# Reshaping a minibinder against a Pseudomonas winged helix-turn-helix protein

The target is a winged helix-turn-helix domain-containing protein from an unclassified Pseudomonas, and the sequence shown may be just one domain of it. The binding site combines strands, which offer backbone groups for hydrogen bonding, with a neighbouring helix rich in lysine and arginine.

Target sequence: MPKLQTWTLNKPQRLLSNNLTTISLTRMECLVLELLTSSEERVVSNESIFIKLNKHPDSYKGLPMCLSRLQAKFKKLTKGDNLLRSVRNRGYCLTQAINPE

Starting binder sequence: NKVLRLFYSKFLSEKFKDVRKKIKKIAKEMGLSEKEFYKKMQEFVEIMGYEEEDVERSGQILLKNFFNFLENEAANQ

Predicted complex (target, then binder):
Amino acid sequence: MPKLQTWTLNKPQRLLSNNLTTISLTRMECLVLELLTSSEERVVSNESIFIKLNKHPDSYKGLPMCLSRLQAKFKKLTKGDNLLRSVRNRGYCLTQAINPE
Amino acid sequence: NKVLRLFYSKFLSEKFKDVRKKIKKIAKEMGLSEKEFYKKMQEFVEIMGYEEEDVERSGQILLKNFFNFLENEAANQ
Repeated sequence: MPKLQTWTLNKPQRLLSNNLTTISLTRMECLVLELLTSSEERVVSNESIFIKLNKHPDSYKGLPMCLSRLQAKFKKLTKGDNLLRSVRNRGYCLTQAINPE
Repeated sequence: NKVLRLFYSKFLSEKFKDVRKKIKKIAKEMGLSEKEFYKKMQEFVEIMGYEEEDVERSGQILLKNFFNFLENEAANQ
């Protein structure tokens, strides 16, 4: 089989890597990617993300900024590739294949 | 900015001299002054959202990511 361009999530080291690039993640970014990677549903609701991050929806207004920052990080380090996408009125989904390890 | 000063100290560390050389080379090719270089480092830290813990734990990788950041900025002009 040819080598796949699949990303690997290393939770203990907070690294997202493929055969070309290794990206250091913040703690919050790693938690989000763990949830998105392990979810049975392709689209993960904002509510599920709040729970994963241990944040209260009423007092925490930073989720869109946090996910926008994670997307910007990925774009800046991979020559413009997208990592995730907002699904209006539903939540977020991955746009990369990630193998959780 | 304490995170930025910590990151810059890692950049100057003898431990990371090999990645520092790559960073200096790309910064020179981009024509960055000392002031502009430090500004780019500040932008990197701010955009990526790293904290002191991240810099302490992952200095080598963060410096490589900073190199990639500069590379991509140079390509996008």

All structures and outcomes here come from computational models, and none has been measured in the laboratory.

The 77-residue binder meets the target with helices 3 and 4 and the loop between them. Its Met48 and Tyr50 lie against target Lys73, its Glu53 pairs with target Arg14, and its Ile61 and Asn65 face the strands. Further along, binder Phe69 and Asn72 reach target Lys76. Each variant is made from the running best, initially the starting design, and compared with it. All mutations are in the binder.

## Variant 1

Glu53→Arg with Asn72→Tyr underperforms the starting design in silico by a wide margin. Glu53 originally forms a salt bridge with target Arg14, while Asn72 hydrogen-bonds to the backbone of target Lys76. The variant has no reliable predicted placement. Arginine facing arginine could be repulsive, and a tyrosine ring may not preserve the backbone bond, but the two effects cannot be separated.

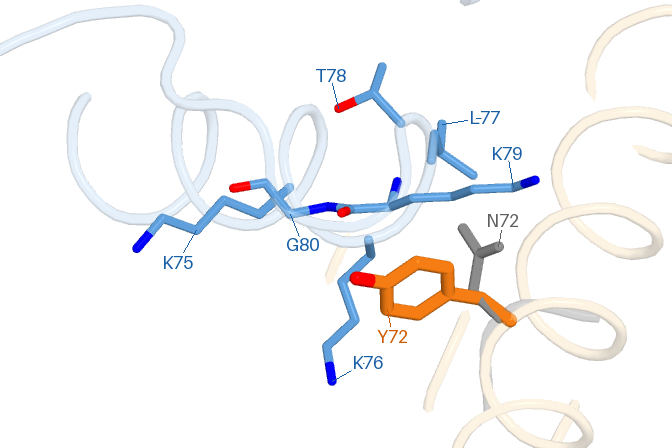
Asn72→Tyr overlaid on the earlier pose near target Lys76 and Lys79, with the old side chain gray, the new one orange and target residues blue. Throughout, dashed lines are the polar contacts of just the one model drawn; a bond that most other predictions lack is treated as absent in the text.

## Variant 2

Combining Glu53→Met, Ile61→Pro and Glu73→Pro gives a variant that greatly underperforms in silico. Methionine cannot keep the salt bridge to target Arg14, and the isoleucine resting on target Leu15 and Ser24 is gone. Binder Glu73 only grazes the target beforehand. Proline lacks a backbone amide hydrogen, so two in helix 4 may distort it, which would fit the failure to dock convincingly.

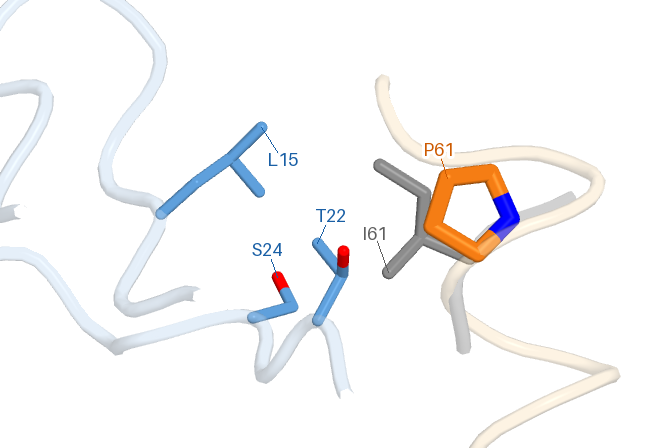
Ile61→Pro overlaid on the earlier pose, beside target Leu15, Thr22 and Ser24.

## Variant 3

With Ser58→Asn and Lys64→Leu, the binder outperforms the starting design in silico. Ser58 hardly reaches target Ser24, whereas the longer asparagine hydrogen-bonds to it. Position 64 has no lasting target contact in either form, though leucine might help the binder's own packing. Either mutation could be responsible, and both carry forward in the new running best.

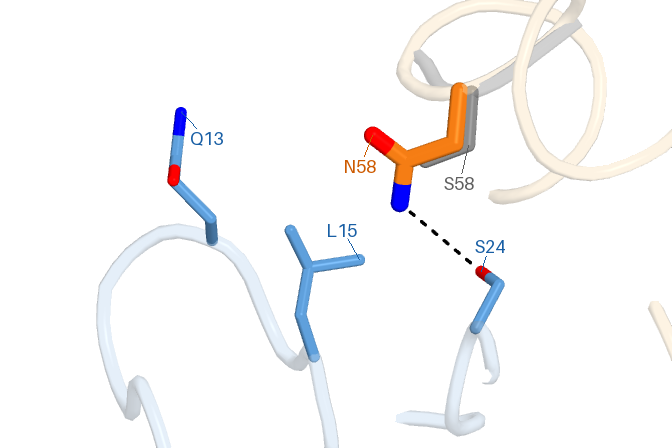
Ser58→Asn with target Gln13, Leu15 and Ser24.

## Variant 4

Glu53→Arg, Asp54→Thr and Asn58→Lys together underperform the running best heavily in silico. They replace the binder's partners for target Arg14 and Ser24, plus an aspartate lightly touching target Arg14, Leu25 and Thr26. No dependable pose emerges. Removing two negative charges and adding two positive ones probably suits this basic surface poorly.

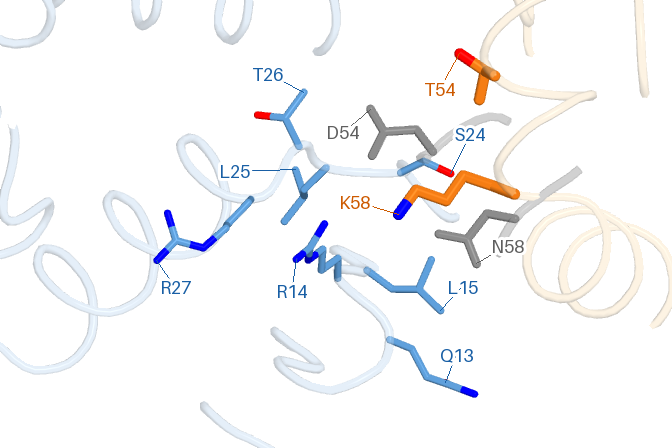
Asn58→Lys and Asp54→Thr near target Arg14, Ser24, Thr26 and Arg27.

## Variant 5

The variant carrying Asn65→Ser, Asn68→Tyr and Phe69→Trp underperforms sharply in silico. In the running best, Asn65 hydrogen-bonds to the backbone of target Thr22 and Ser24, Phe69 leans on target Lys76, and Asn68 is peripheral. Serine may be too short to reach the strand, or the larger rings may crowd the interface; the modelled complex is too uncertain to tell.

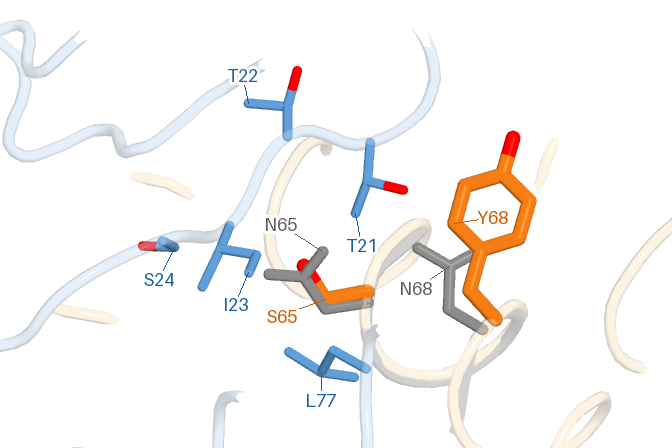
Asn65→Ser and Asn68→Tyr overlaid on the earlier pose, near target Thr22, Ser24 and Leu77.

## Variant 6

Pairing Ile61→Gln with Asn72→Trp makes the binder underperform severely in silico. Ile61 normally covers target Leu15, Thr22 and Ser24, where a polar amide may be costly to bury. Tryptophan also puts a bulky ring in place of the asparagine bonded to target Lys76. The new contacts cannot be modelled with confidence.

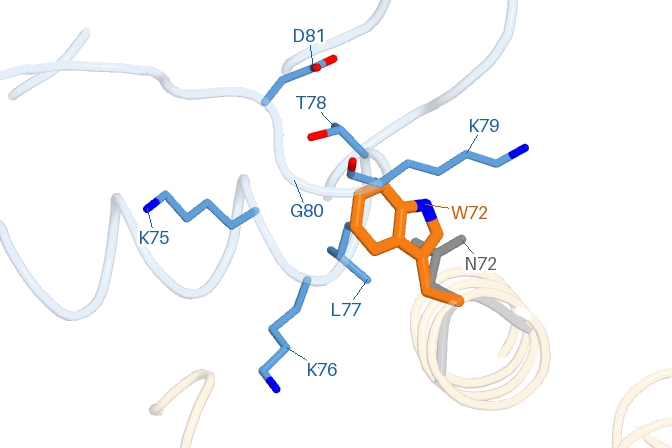
Asn72→Trp overlaid on the earlier pose, along target Lys75 to Asp81.

## Variant 7

In silico, Tyr50→Leu plus Ile61→Glu underperforms by a large margin. Tyr50 spans the site, packing against target Ser24 and Lys73 and hydrogen-bonding to both, at the backbone in the case of Ser24. Leucine has neither its reach nor its hydroxyl, and glutamate would bring a charge against target Leu15. Either could explain why no clear binding arrangement appears.

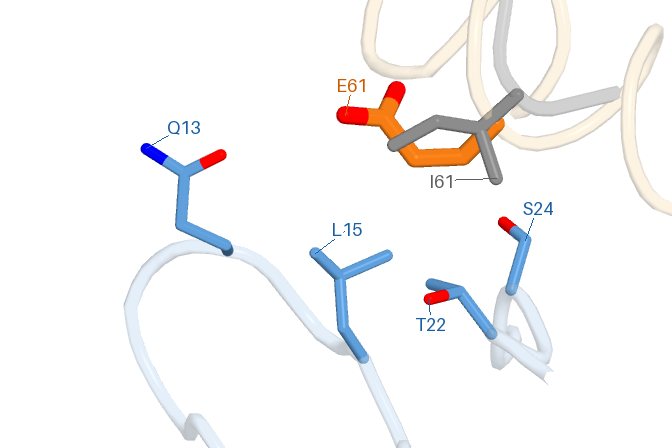
Ile61→Glu among target Gln13, Leu15, Thr22 and Ser24.

## Variant 8

Ile47→Glu, Gly49→Trp and Arg57→Glu yield a variant that strongly underperforms in silico. Positions 47 and 49, previously marginal, gain a salt bridge to target Lys76 and packing against target Arg69, respectively. Glu57 replaces a like-charge approach to target Arg14 with a salt bridge, and binder Asp54 pairs with that arginine too.

Against these gains, the binder loses the hydrogen bonds from Arg57 to the backbone of target Pro12 and from Asn58 to target Ser24. The contacts do not readily explain so large a drop, a reminder that added salt bridges guarantee nothing.

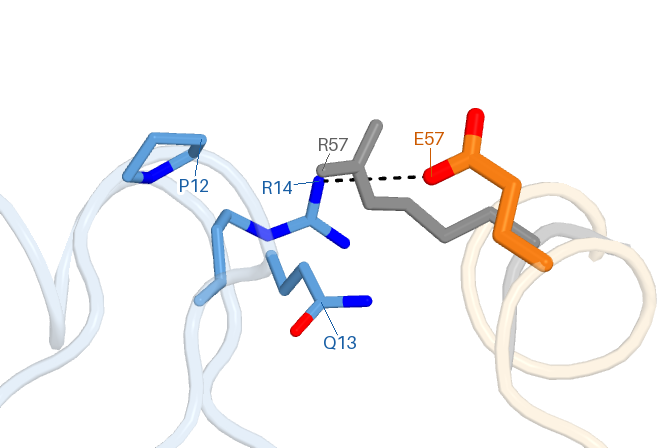
Arg57→Glu beside target Pro12, Gln13 and Arg14.

## Variant 9

With Met48→Trp, Asn58→Gln and Phe69→Tyr, the design falls far short of the running best in silico. Flexible Met48 fits against target Lys73 and Leu77, where a rigid indole may be too large. The other mutations lengthen the amide bonded to target Ser24 and add a hydroxyl to the ring on target Lys76. Without a trustworthy pose, the cause remains open.

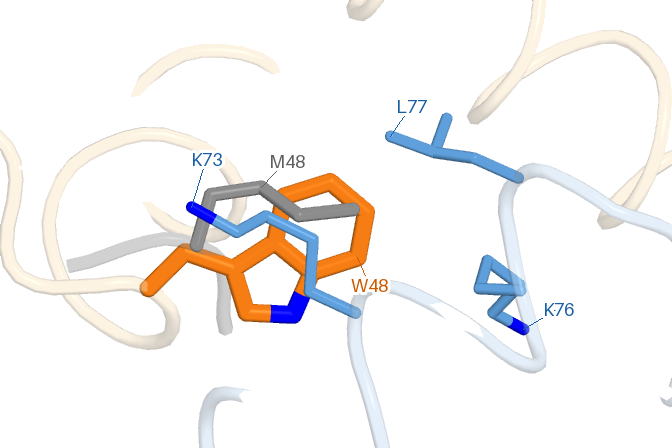
Met48→Trp with target Lys73, Lys76 and Leu77.

## Variant 10

The combination of Met48→Gln, Glu53→Ile and Leu62→Tyr greatly underperforms in silico. Glutamine makes the side chain facing target Leu77 polar, isoleucine removes the charge paired with target Arg14, and tyrosine enlarges a residue that merely brushes target Ser24. Each is a plausible cost, and the binder finds no well-defined position.

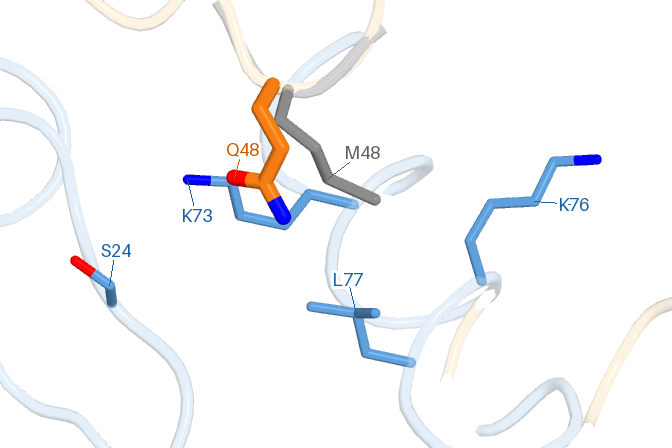
Met48→Gln overlaid on the earlier pose, near target Ser24, Lys73, Lys76 and Leu77.

## Variant 11

Ile61→Ala alongside Phe69→Tyr underperforms by a long way in silico. Alanine suits helices, but its methyl group probably leaves a gap where isoleucine meets target Leu15, Thr22 and Ser24. The docking is unresolved, and the added hydroxyl near target Lys76, also present in variant 9, may share the blame.

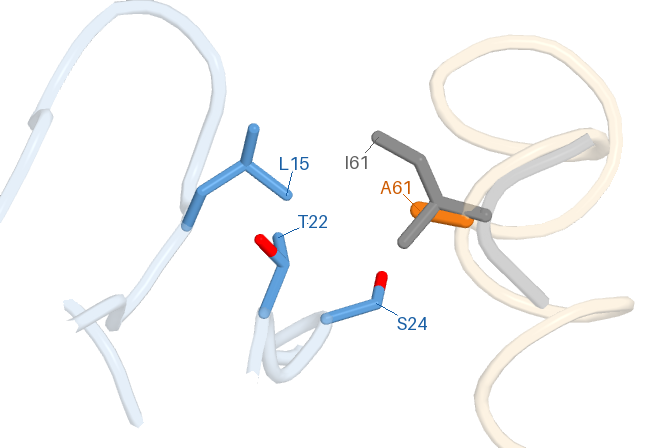
Ile61→Ala facing target Leu15, Thr22 and Ser24.

## Variant 12

A binder bearing Tyr50→Glu, Asn68→Tyr and Phe69→Glu underperforms drastically in silico. The rings lying on target Lys73 and Lys76 both become acids, while the lightly engaged position 68 grows, and no credible complex results. Lysine has a long hydrocarbon stem as well as a charged tip, so opposite charge may be a poor substitute for aromatic packing.

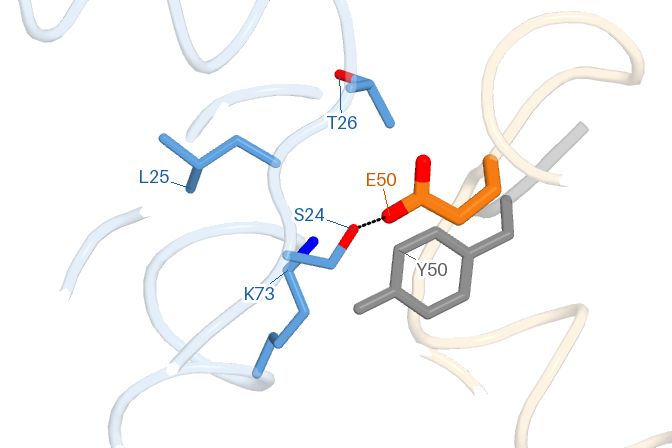
Tyr50→Glu with target Ser24, Leu25, Thr26 and Lys73.

## Variant 13

Glu46→Asp, Tyr50→Phe and Arg57→Ser together underperform in silico. Position 46 has no steady target contact either way. Phe50 loses the tyrosine's packing as well as its hydrogen bonds to target Ser24 and Lys73, suggesting that the hydroxyl helps seat the ring. Ser57 gives up the contacts with target Pro12 and Arg14.

The interface also rearranges. Binder Asp54 takes over the salt bridge from Glu53, Ile47 settles against target Ala72 and Lys73, and Asn58 loses its bond to target Ser24.

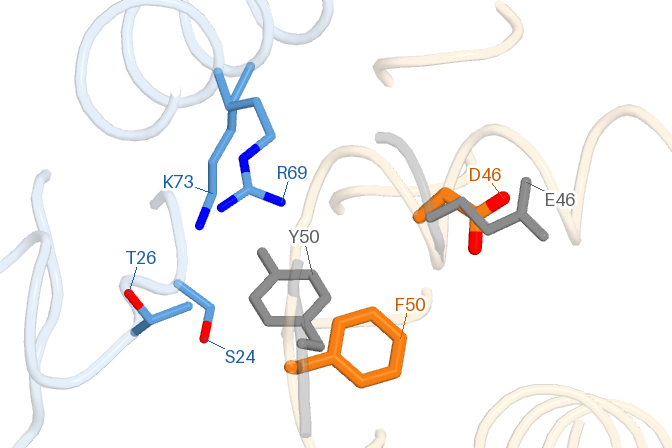
Tyr50→Phe and Glu46→Asp with target Ser24, Thr26, Arg69 and Lys73.

## Variant 14

The variant carrying Phe37→Leu, Gln60→Asp and Leu62→Ile outperforms the running best in silico. Ile62 packs against target Ser24, which leucine only skims, although binder Asn58 loses its hydrogen bond there. Positions 37 and 60 make no consistent target contact before or after, so any contribution presumably comes through the binder's fold or overall charge. All three mutations are kept.

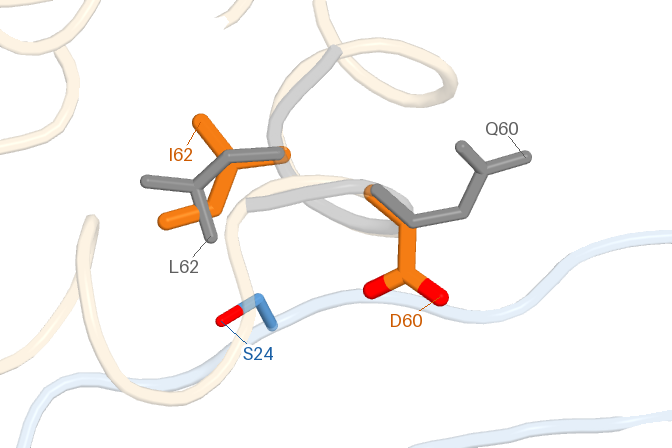
Leu62→Ile and Gln60→Asp shown with target Ser24.

## Variant 15

Introducing Glu46→Met, Ile47→Pro and Ile61→Leu makes the design underperform heavily in silico. In the running best, Glu46 just reaches target Arg69 and Ile47 rests on target Lys76. Proline may disrupt helix 3, and leucine's different branching may fit target Leu15, Thr22 and Ser24 less well. The predicted placement is too doubtful to distinguish these explanations.

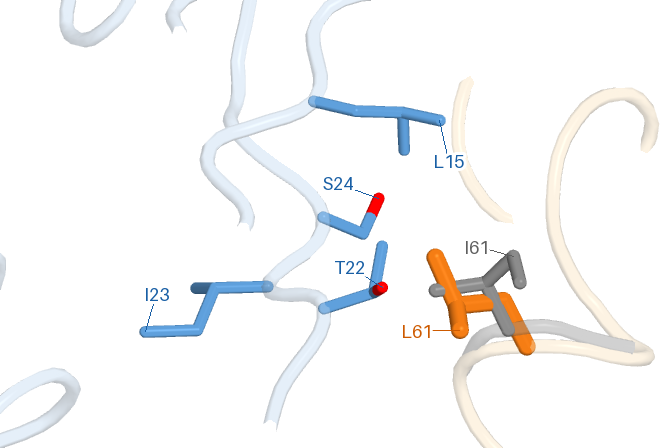
Ile61→Leu beside target Leu15, Thr22, Ile23 and Ser24.

## Variant 16

In silico, Gln42→Glu, Val45→Phe and Asn68→Lys jointly outperform the running best. Lys68 lies against target Leu77, which the shorter asparagine scarcely touches, plausibly using its hydrocarbon stem. Positions 42 and 45 still lack stable target contacts. Elsewhere, binder Ile47 gains packing with target Ala72 while Ile62 loses its packing with target Ser24. No single mutation can be credited, and all three carry forward.

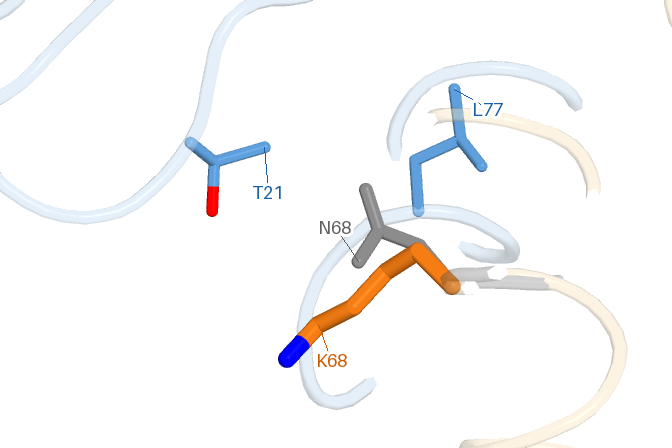
Asn68→Lys near target Thr21 and Leu77.

## Variant 17

Ile47→Lys, Tyr50→Met and Asn72→Pro produce a variant that underperforms severely in silico. Position 47 trades its packing against target Ala72 and Lys76 for a backbone hydrogen bond to target Arg69. Met50 and Pro72 keep none of their predecessors' contacts, and binder Met48 slips off target Leu77. A new salt bridge from binder Asp54 to target Arg14 apparently cannot compensate.

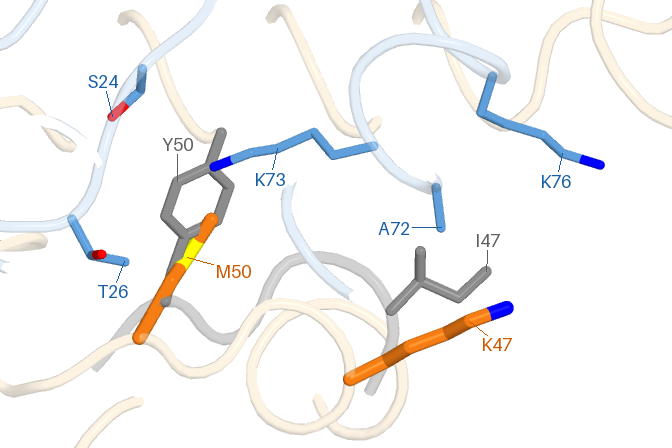
Ile47→Lys and Tyr50→Met with target Ser24, Ala72, Lys73 and Lys76.

## Variant 18

With Glu46→Lys, Met48→Ala and Asn65→Met, the design roughly matches the running best in silico. Position 46 stays at the fringe near target Arg69, and Ala48 gives up methionine's packing against target Lys73 and Leu77. Met65 loses the hydrogen bonds to the strand but packs against target Ile23, Ser24, Lys73 and Leu77, so it may cover the surface that Met48 vacates.

Binder Asn58 also regains its bond to target Ser24, and the packing of binder Ile47, Tyr50 and Ile61 shifts. The running best stays unchanged.

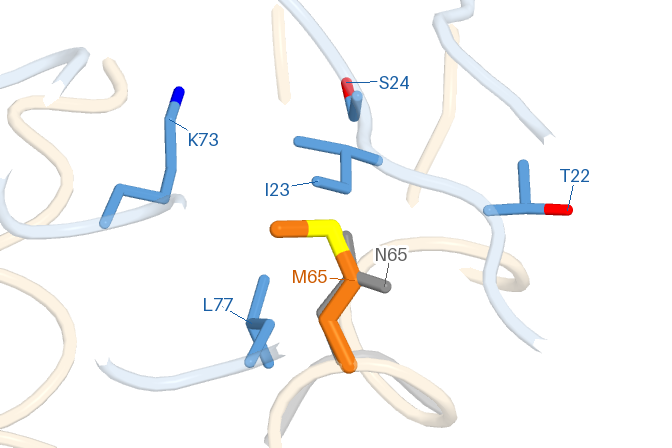
Asn65→Met among target Thr22, Ile23, Ser24, Lys73 and Leu77.

## Variant 19

Asp54→Phe with Asn72→Glu underperforms in silico by a wide margin. Asp54 sits against target Thr26 in the running best, where a phenyl ring may not fit. Glutamate's side chain, unlike asparagine's, cannot donate a hydrogen bond to the backbone of target Lys76. Both explanations are tentative, since the variant has no reliable pose.

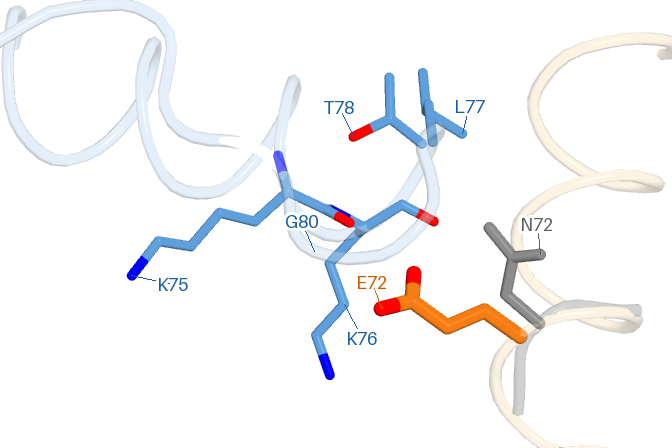
Asn72→Glu overlaid on the earlier pose, near target Lys75, Lys76 and Leu77.

## The final design

The overall best is variant 16, which far outperforms the starting design in silico and has a confidently predicted interface. It carries Phe37→Leu, Gln42→Glu, Val45→Phe, Ser58→Asn, Gln60→Asp, Leu62→Ile, Lys64→Leu and Asn68→Lys.

Final binder sequence: NKVLRLFYSKFLSEKFKDVRKKIKKIAKEMGLSEKELYKKMEEFFEIMGYEEEDVERNGDIILLNFFKFLENEAANQ

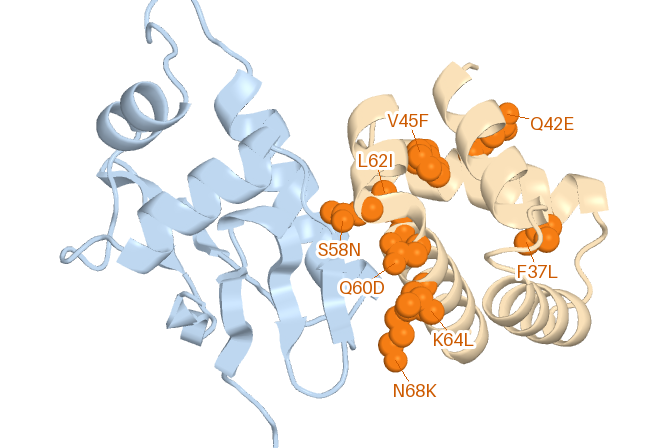
The whole final complex, with the target pale blue, the binder pale orange and side chains that differ from the start as orange spheres.

## What this target wants from a binder

The predictions favor keeping the central contacts and adjusting the residues around and behind them. Because every variant combines mutations, the preferences at individual positions are inferences.

At the target's strands, the favored binder has tyrosine at 50 to link target Ser24 and Lys73, and a branched hydrophobic isoleucine at 61 over target Leu15. Position 65 needs to reach the strand, either with asparagine's hydrogen bonds or, in one combination that includes Ala48, with methionine's packing. Along the target's helix, nonpolar Ile47, Met48 and Phe69, joined by Lys68, cover target Ala72, Lys73, Lys76 and Leu77, while the small amide of Asn72 bonds to the backbone. Near target Arg14, the models favor an acid at binder position 53, with Arg57 and Asn58 bonding to the backbone of target Pro12 and Gln13, respectively.

The predictions argue against prolines in the interface helices, polar or tiny residues at 61, replacing Tyr50, removing the charge at 53, and bulky rings at 48, 54 or 72. Although the site is positively charged, they also disfavor trading close packing or backbone hydrogen bonds for extra acidic side chains.